# Mutating a minibinder against a bacterial integron gene cassette protein

The starting design is an 80-residue helical minibinder that rests its second, third and fourth helices, and nearby loops, against a bacterial integron gene cassette protein. All structures and binding effects here are computed predictions, not laboratory measurements.

Target: MTTDPHIHVEQKVLEAGAAMRGVITSMLGRAVDAPSVVTTGCGIEVPYAMTSTRPESVTCLPCRQHAHREYLRFADQVERLSQNPVMPIDGDAVSKIRDLAKRFS

Starting design: MSFKFSKKQKKEIKKLAKKLKKKFGFSDLNADDLIDLVKKFPFKSEKLLEKFLDMIKDAIDKGKKDFFQNLIFIAYISNQ

Co-folded model of the target and the binder:
């Protein structure tokens, strides 16, 4: 474990560890405990406090590139899912995810 | 379209949420929170909601955890 001056992203940007905590906090108004140490997009372990989900706060370039790629990949998956009429996907969901990816670039 | 879930549909969603939590270990999201999240999805009809719940039940039985994580994120981003 090392300490460095950069702000990172969690490696698993789409999995429950990061995305679920954001959903619960943002939509449901309920805080959840975060882990003390996390693996980052650049592959190191840092204290959770050295990470952010806000693209404008992330200063580690490899982490920004990682999040950019992951959100673009996810947007493509959502676009394919949106073609299924059973899926309850808003018409602008794909563009919102692509905008999020662009904010990391 | 905005519609209210029936009492039967709420019970079904609650059963699915408990099954999701138990099977996949979504410890960050309790069963009642998932009911509230499903309510925020832009379902186009009651028939589509019921087909979606059947698909969810099938995916749980087949152990498709990543599919559910992705669906929850889609709900989040759609409500931004």
């Amino acid at each position: 474990m090392t300490t460095d001056p950069h702000i990172h992203v969690e490696q698993k940007v789409l999995e429950a560890g990061a995305a679920m905590r954001g959903v619960i906090t943002s939509m449901l108004g309920r805080a959840v405990d975060a882990p003390s140490v996390v693996t980052t997009g650049c592959g190191i372990e840092v204290p959770y406090a050295m990470t952010s989900t806000r693209p404008e706060s992330v200063t580690c370039l490899p982490c920004r590139q990682h999040a950019h790629r992951e959100y673009l990949r996810f947007a493509d998956q959502v676009e394919r899912l949106s073609q299924n009429p059973v899926m309850p996907i808003d018409g602008d969901a794909v563009s919102k995810i692509r905008d999020l990816a662009k904010r990391f670039s | 379209m905005s519609f209210k879930f029936s009492k039967k549909q709420k019970k079904e969603i609650k059963k699915l949420a408990k099954k999701l939590k138990k099977k996949f270990g979504f410890s960050d999201l309790n069963a009642d929170d998932l009911i509230d999240l499903v309510k925020k999805f832009p379902f186009k009809s009651e028939k589509l909601l019921e087909k979606f719940l059947d698909m969810i039940k099938d995916a749980i039985d087949k152990g498709k955890k990543d599919f559910f994580q992705n669906l929850i994120f889609i709900a989040y981003i759609s409500n931004q």

Binder helix 4 covers a hydrophobic surface that includes target A19, V23, F74 and I89. Helix 2 lies against target M27 and L28, while helix 3 and the loop before it meet target loop residues V86 to D90. Each variant is made from the best design so far, and its mutations are carried forward only if predicted binding improves.

## L29Y/N30F

What happens to predicted binding in the L29Y/N30F variant? It likely drops sharply.

Binder loop residue L29 nestles against target M20 and I24, while its neighbor N30 has no stable contact. The variant cannot be placed reliably, so its contacts are unknown. Two aromatic rings may be too bulky for this loop.

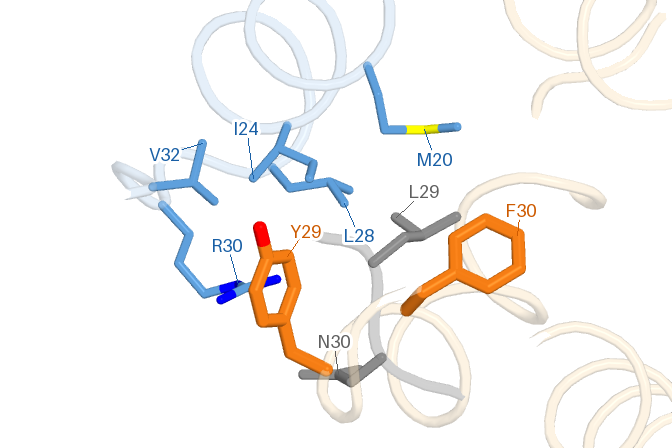
L29Y/N30F laid onto the earlier pose near target M20, I24 and R30, with old side chains gray, new ones orange and target residues blue. In every panel, a dashed line is a polar contact in that particular model; the text counts only contacts that most of the models share.

## D36E/L37F/D66T

Is predicted binding preserved, improved or reduced following D36E/L37F/D66T? Reduced.

In helix 2, binder L37 touches target V23 and M27, but phenylalanine keeps only M27. D36E loses a marginal contact with target L28. D66T removes a negative charge near target E15, which should ease repulsion, so the lost packing may outweigh that relief.

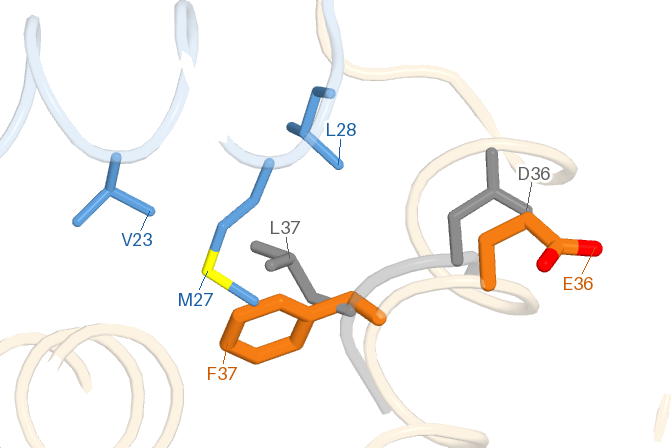
L37F and D36E beside target V23, M27 and L28.

## D28S/D33E/F52L

Is D28S/D33E/F52L predicted to bind less well than the best design so far? Yes, much weaker binding is predicted.

Target R30 forms a backbone hydrogen bond with binder D28 and a salt bridge with binder D33, while binder F52 rests on target P88. No dependable pose emerges for the variant. A longer acid could misalign the bridge, or leucine could cover the proline poorly.

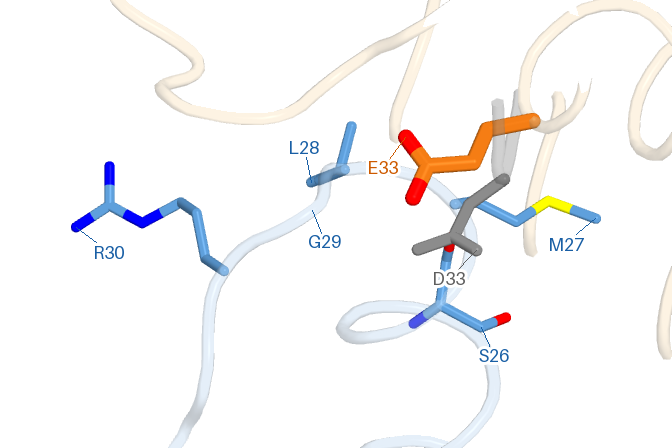
D33E near target M27, L28 and R30.

## F41E/P42S

How does predicted binding respond to F41E/P42S? It likely falls steeply.

Binder loop residues F41 and P42 both lie against target P88, and P42 also meets target D90. The variant's placement is uncertain, but polar replacements plausibly strip hydrophobic cover from P88 and bring an acid near D90.

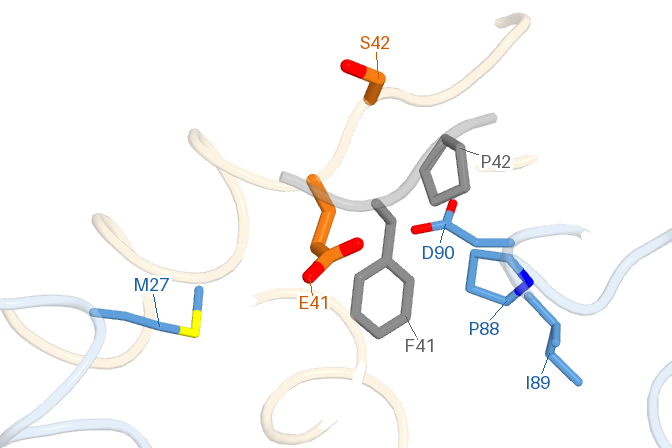
F41E and P42S near target P88, I89 and D90.

## F73Y/I74Y

Does F73Y/I74Y preserve, improve or reduce modelled binding? It reduces it.

In helix 4, binder Y73 retains the phenylalanine's contacts and adds a hydrogen bond to target Y71. I74Y gives up target F74, gaining target A93 and a hydrogen bond to the D90 backbone. Burying hydroxyls in these nonpolar surroundings may cost more than the new bonds repay.

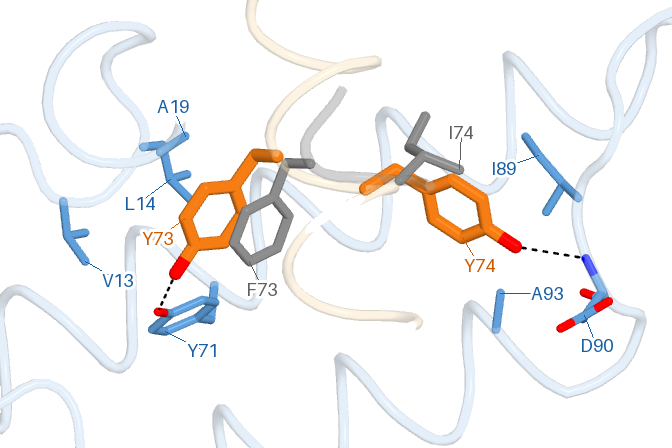
F73Y and I74Y among target L14, Y71, I89 and D90.

## L48Q/Y76L/S78M

Would L48Q/Y76L/S78M be expected to weaken binding? No, better binding is expected, and all three mutations are carried forward.

In helix 3, binder Q48 still touches target V86, as leucine does, and adds hydrogen bonds to the backbone of target P85 and V86. In helix 4, Y76L keeps target V23 and adds M27. S78M exchanges a backbone hydrogen bond to target K96 for packing against I89, D90 and A93. An amide suits exposed loop backbone and methionine offers nonpolar reach, though no mutation can be credited alone.

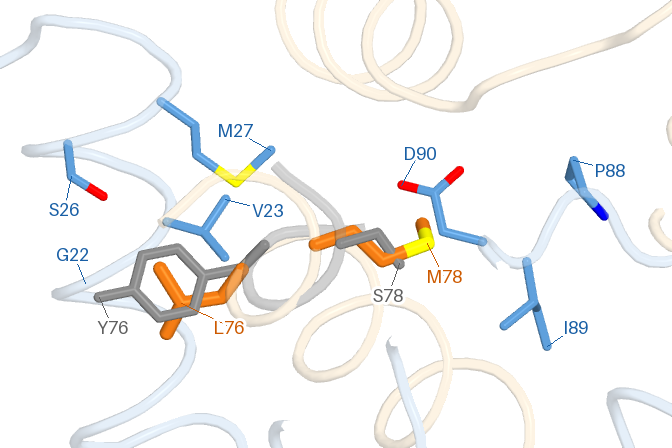
Y76L and S78M beside target V23, M27, I89 and D90.

## Q48L/A75P

What happens to predicted binding with Q48L/A75P? It likely goes down a long way.

Back at leucine, binder position 48 loses its hydrogen bonds and only grazes target P85 and V86. Binder P75 touches target M27 as alanine does, but binder N79 loses that contact. Proline may distort helix 4, compounding the missing bonds.

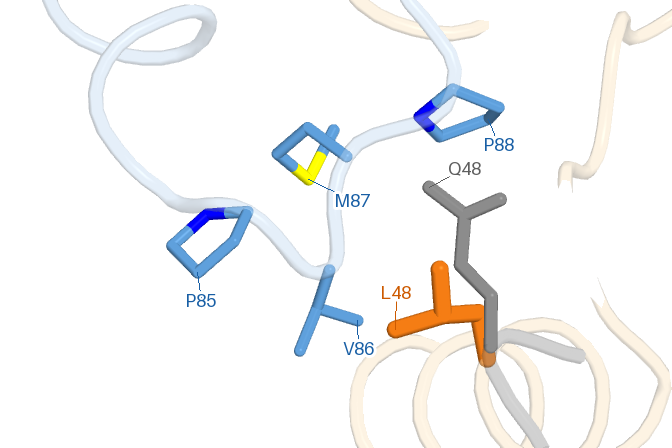
Q48L beside target P85, V86, M87 and P88.

## D66E/F73M

Is computed binding preserved, improved or reduced following D66E/F73M? Improved, so both mutations stay.

Binder M73 keeps the ring's contacts with target L14, A19 and F74 but leaves Y71. Binder E66 just brushes target Q77, where aspartate has no steady partner. Elsewhere, binder L29 gains target I24 and binder I77 gains target F74. A flexible methionine may let the binder settle more snugly, although its effect is not isolated.

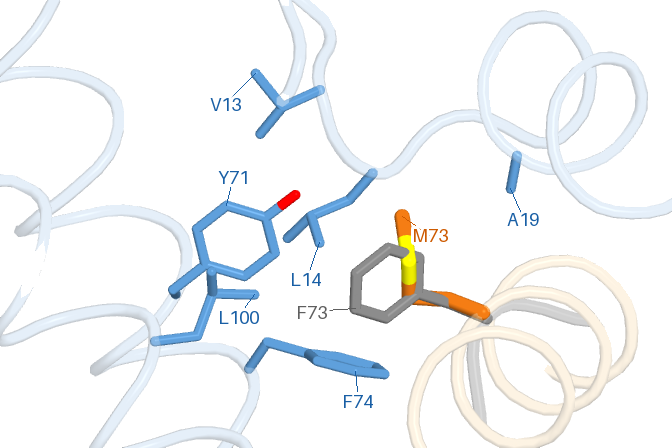
F73M among target L14, A19, Y71 and F74.

## Q48R/M78N

Should Q48R/M78N be expected to bind less well than the best design so far? Yes, far weaker binding is expected.

Binder Q48 now hydrogen-bonds to the backbone of target P85, V86 and M87, whereas arginine scarcely reaches P85. M78N trades packing against target I89, D90 and A93 for glancing contacts. The variant probably loosens both ends of its grip on this target loop.

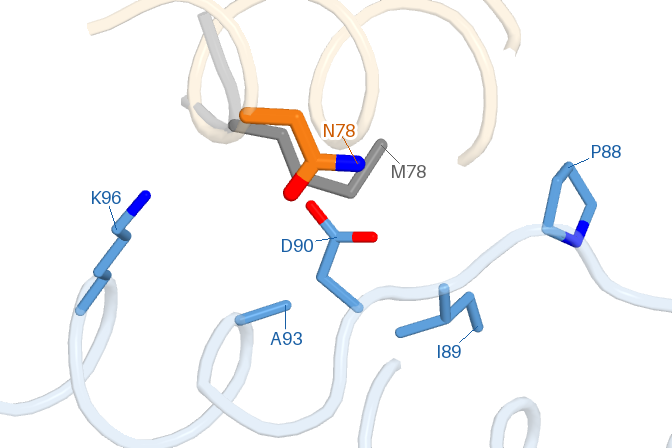
M78N near target I89, D90, A93 and K96.

## L34F/D58K

Where does predicted binding go with L34F/D58K? It likely goes up, and the pair is carried forward.

Neither binder position 34, in helix 2, nor 58, in helix 3, steadily touches the target before or after. Binder Q69 gains a hydrogen bond to target E15, but the contacts do not explain how. The benefit may be indirect.

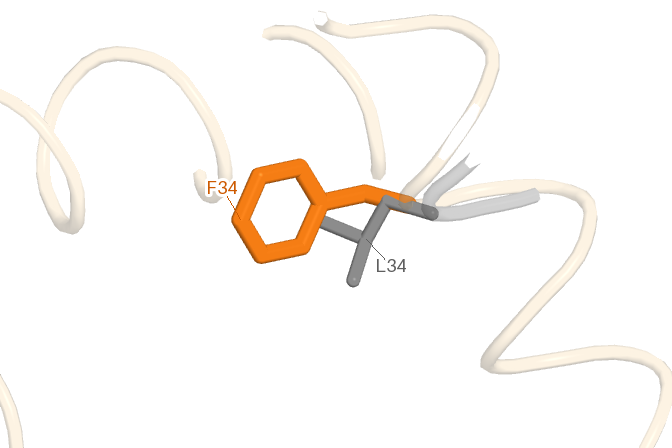
L34F, with no target residue close enough to be drawn.

## F26H/E66D/Q69R

Is predicted binding preserved, improved or reduced by F26H/E66D/Q69R? Reduced.

F26H removes the binder loop residue's contact with target M20, and E66D loses a faint touch on target Q77. Binder R69 lies along target L14, E15 and A16 without glutamine's hydrogen bond to E15. Despite the opposite charges, no salt bridge appears to offset these losses.

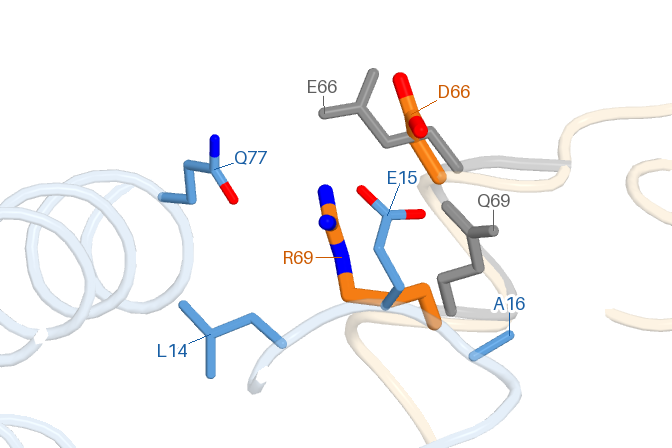
Q69R and E66D near target E15, A16 and Q77.

## F43Y/Q69N

Is weaker binding expected from F43Y/Q69N? Yes, a decline is predicted.

Either ring at binder position 43 rests on target P88. The shorter binder N69 bonds to the backbone of target A16 instead of to E15, and binder F26, D28 and L29 lose contacts with target M20 or I24. A small shift in seating may be responsible.

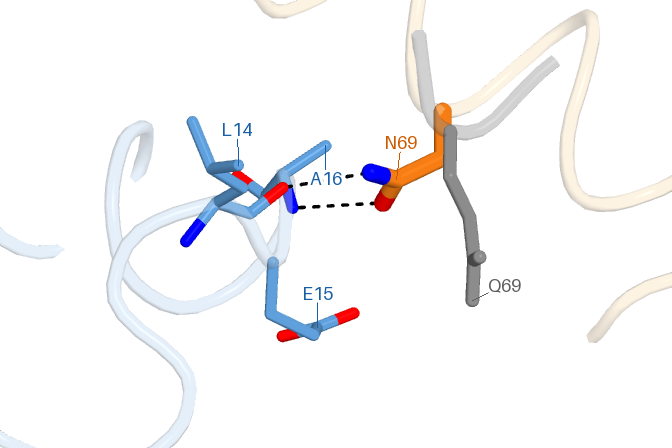
Q69N beside target L14, E15 and A16.

## D28L/F41L/A75G

What becomes of modelled binding in the D28L/F41L/A75G variant? It likely drops heavily.

D28L adds contacts with target A16 and M20, but binder F26 and L29 lose M20, as though displaced. Binder L41 still meets target P88. A75G removes a contact with target M27, and glycine may also destabilize helix 4.

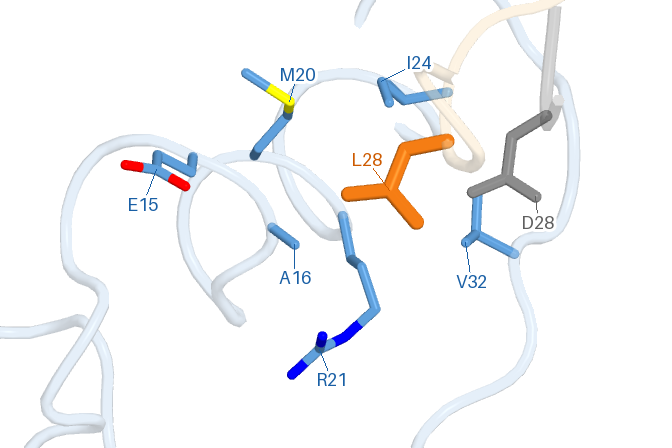
D28L near target A16, M20 and I24, with the old binder laid onto the new pose.

## M73Y/A75L/M78Y

Is computed binding preserved, improved or reduced after M73Y/A75L/M78Y? Greatly reduced.

Binder Y73 keeps methionine's contacts and bonds to the backbone of target V13, L14 and E15, while binder L75 stays on target M27. Binder Y78 bonds to the backbone of target P88 and D90 but abandons I89 and A93. Binder Q69 also loses its bond to target E15. The new hydrogen bonds apparently cannot offset these losses and the added bulk.

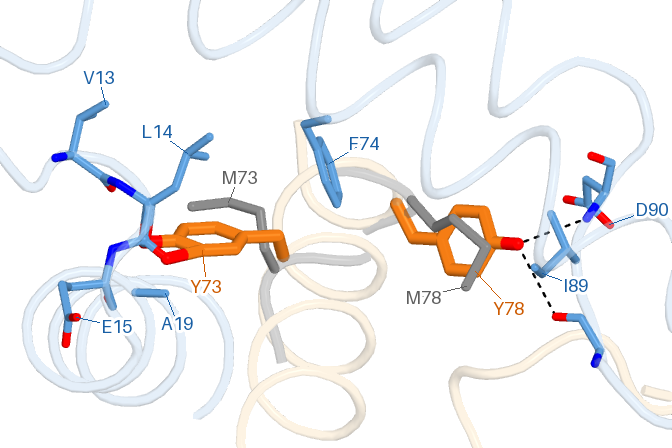
M73Y and M78Y near target L14, E15, P88 and D90.

## P42D/Q69N/M78A

Is P42D/Q69N/M78A expected to bind less well than the best design so far? Yes, much weaker binding is expected.

P42D replaces packing with a backbone hydrogen bond to target P88 and sets a probably repulsive charge beside target D90. Q69N swaps its bond to target E15 for bonds to the L14 and A16 backbone. Binder A78 keeps target A93 and gains a backbone bond to K96, but no longer reaches I89 or D90.

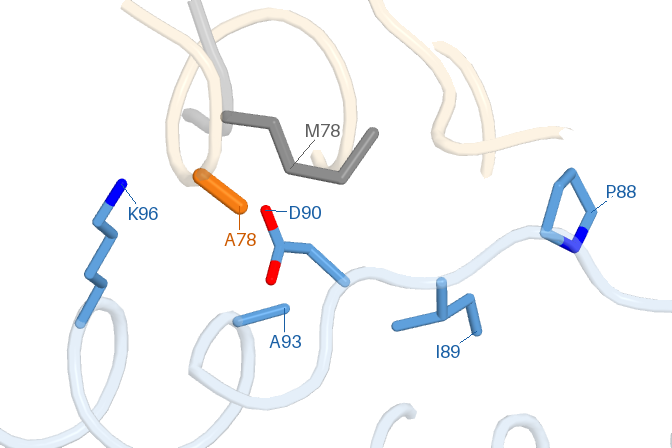
M78A near target I89, A93 and K96.

## F41L/F43Y

What happens to predicted binding in the F41L/F43Y variant? It likely goes down.

Both binder loop positions still touch target P88, so local contacts do not explain the result. Farther away, binder D28, L37 and Q69 lose interactions with target I24, V23 and E15, respectively, suggesting that this loop influences how the whole binder sits.

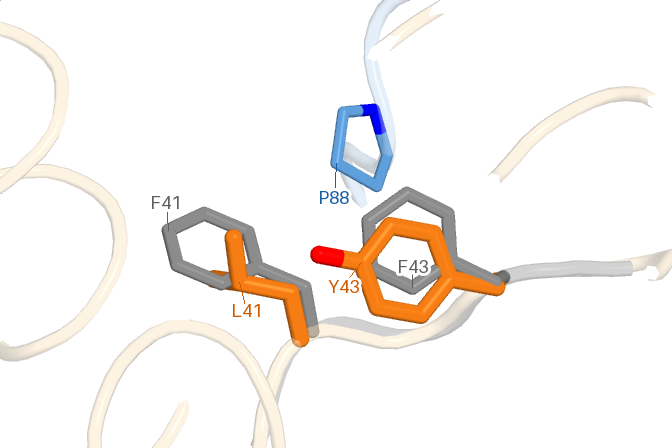
F41L and F43Y beside target P88.

## The final design and what the target wants

The best design overall comes from the L34F/D58K variant. It carries L34F/L48Q/D58K/D66E/F73M/Y76L/S78M and is predicted to bind far better than the start, with a confidently modelled interface.

Final design: MSFKFSKKQKKEIKKLAKKLKKKFGFSDLNADDFIDLVKKFPFKSEKQLEKFLDMIKKAIDKGKKEFFQNLIMIALIMNQ

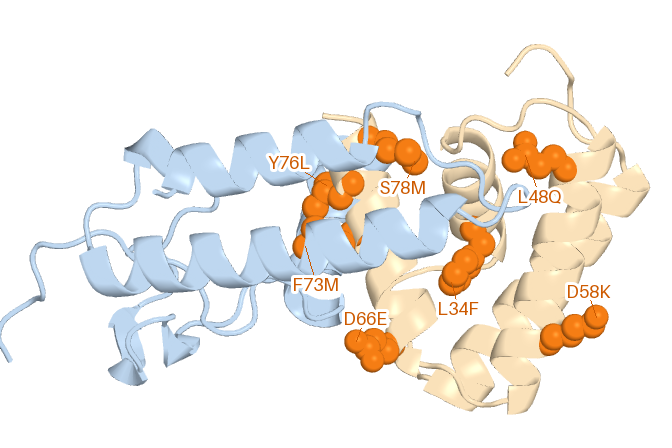
The final complex, with the target pale blue, the binder pale orange and side chains that differ from the start as orange spheres.

The predictions favor a broad hydrophobic interface with a few well-placed polar groups, though every preference is inferred from grouped mutations. On binder helix 4, they favor nonpolar, nonaromatic side chains: M73 against target L14 and A19, I74 and M78 against target I89, A75 against target M27, and L76 against target V23. Binder F26, L29 and L37 cover target M20, I24 and M27, while binder F41, P42, F43 and F52 surround target P88.

The favored polar contacts are binder Q48 with the target P85 to M87 backbone, binder Q69 with target E15, and binder D33 with target R30. The predictions argue against acids at binder positions 41 and 42, proline or glycine in helix 4, short side chains at 78, and tyrosines at 73, 74 or 78, even when they add hydrogen bonds.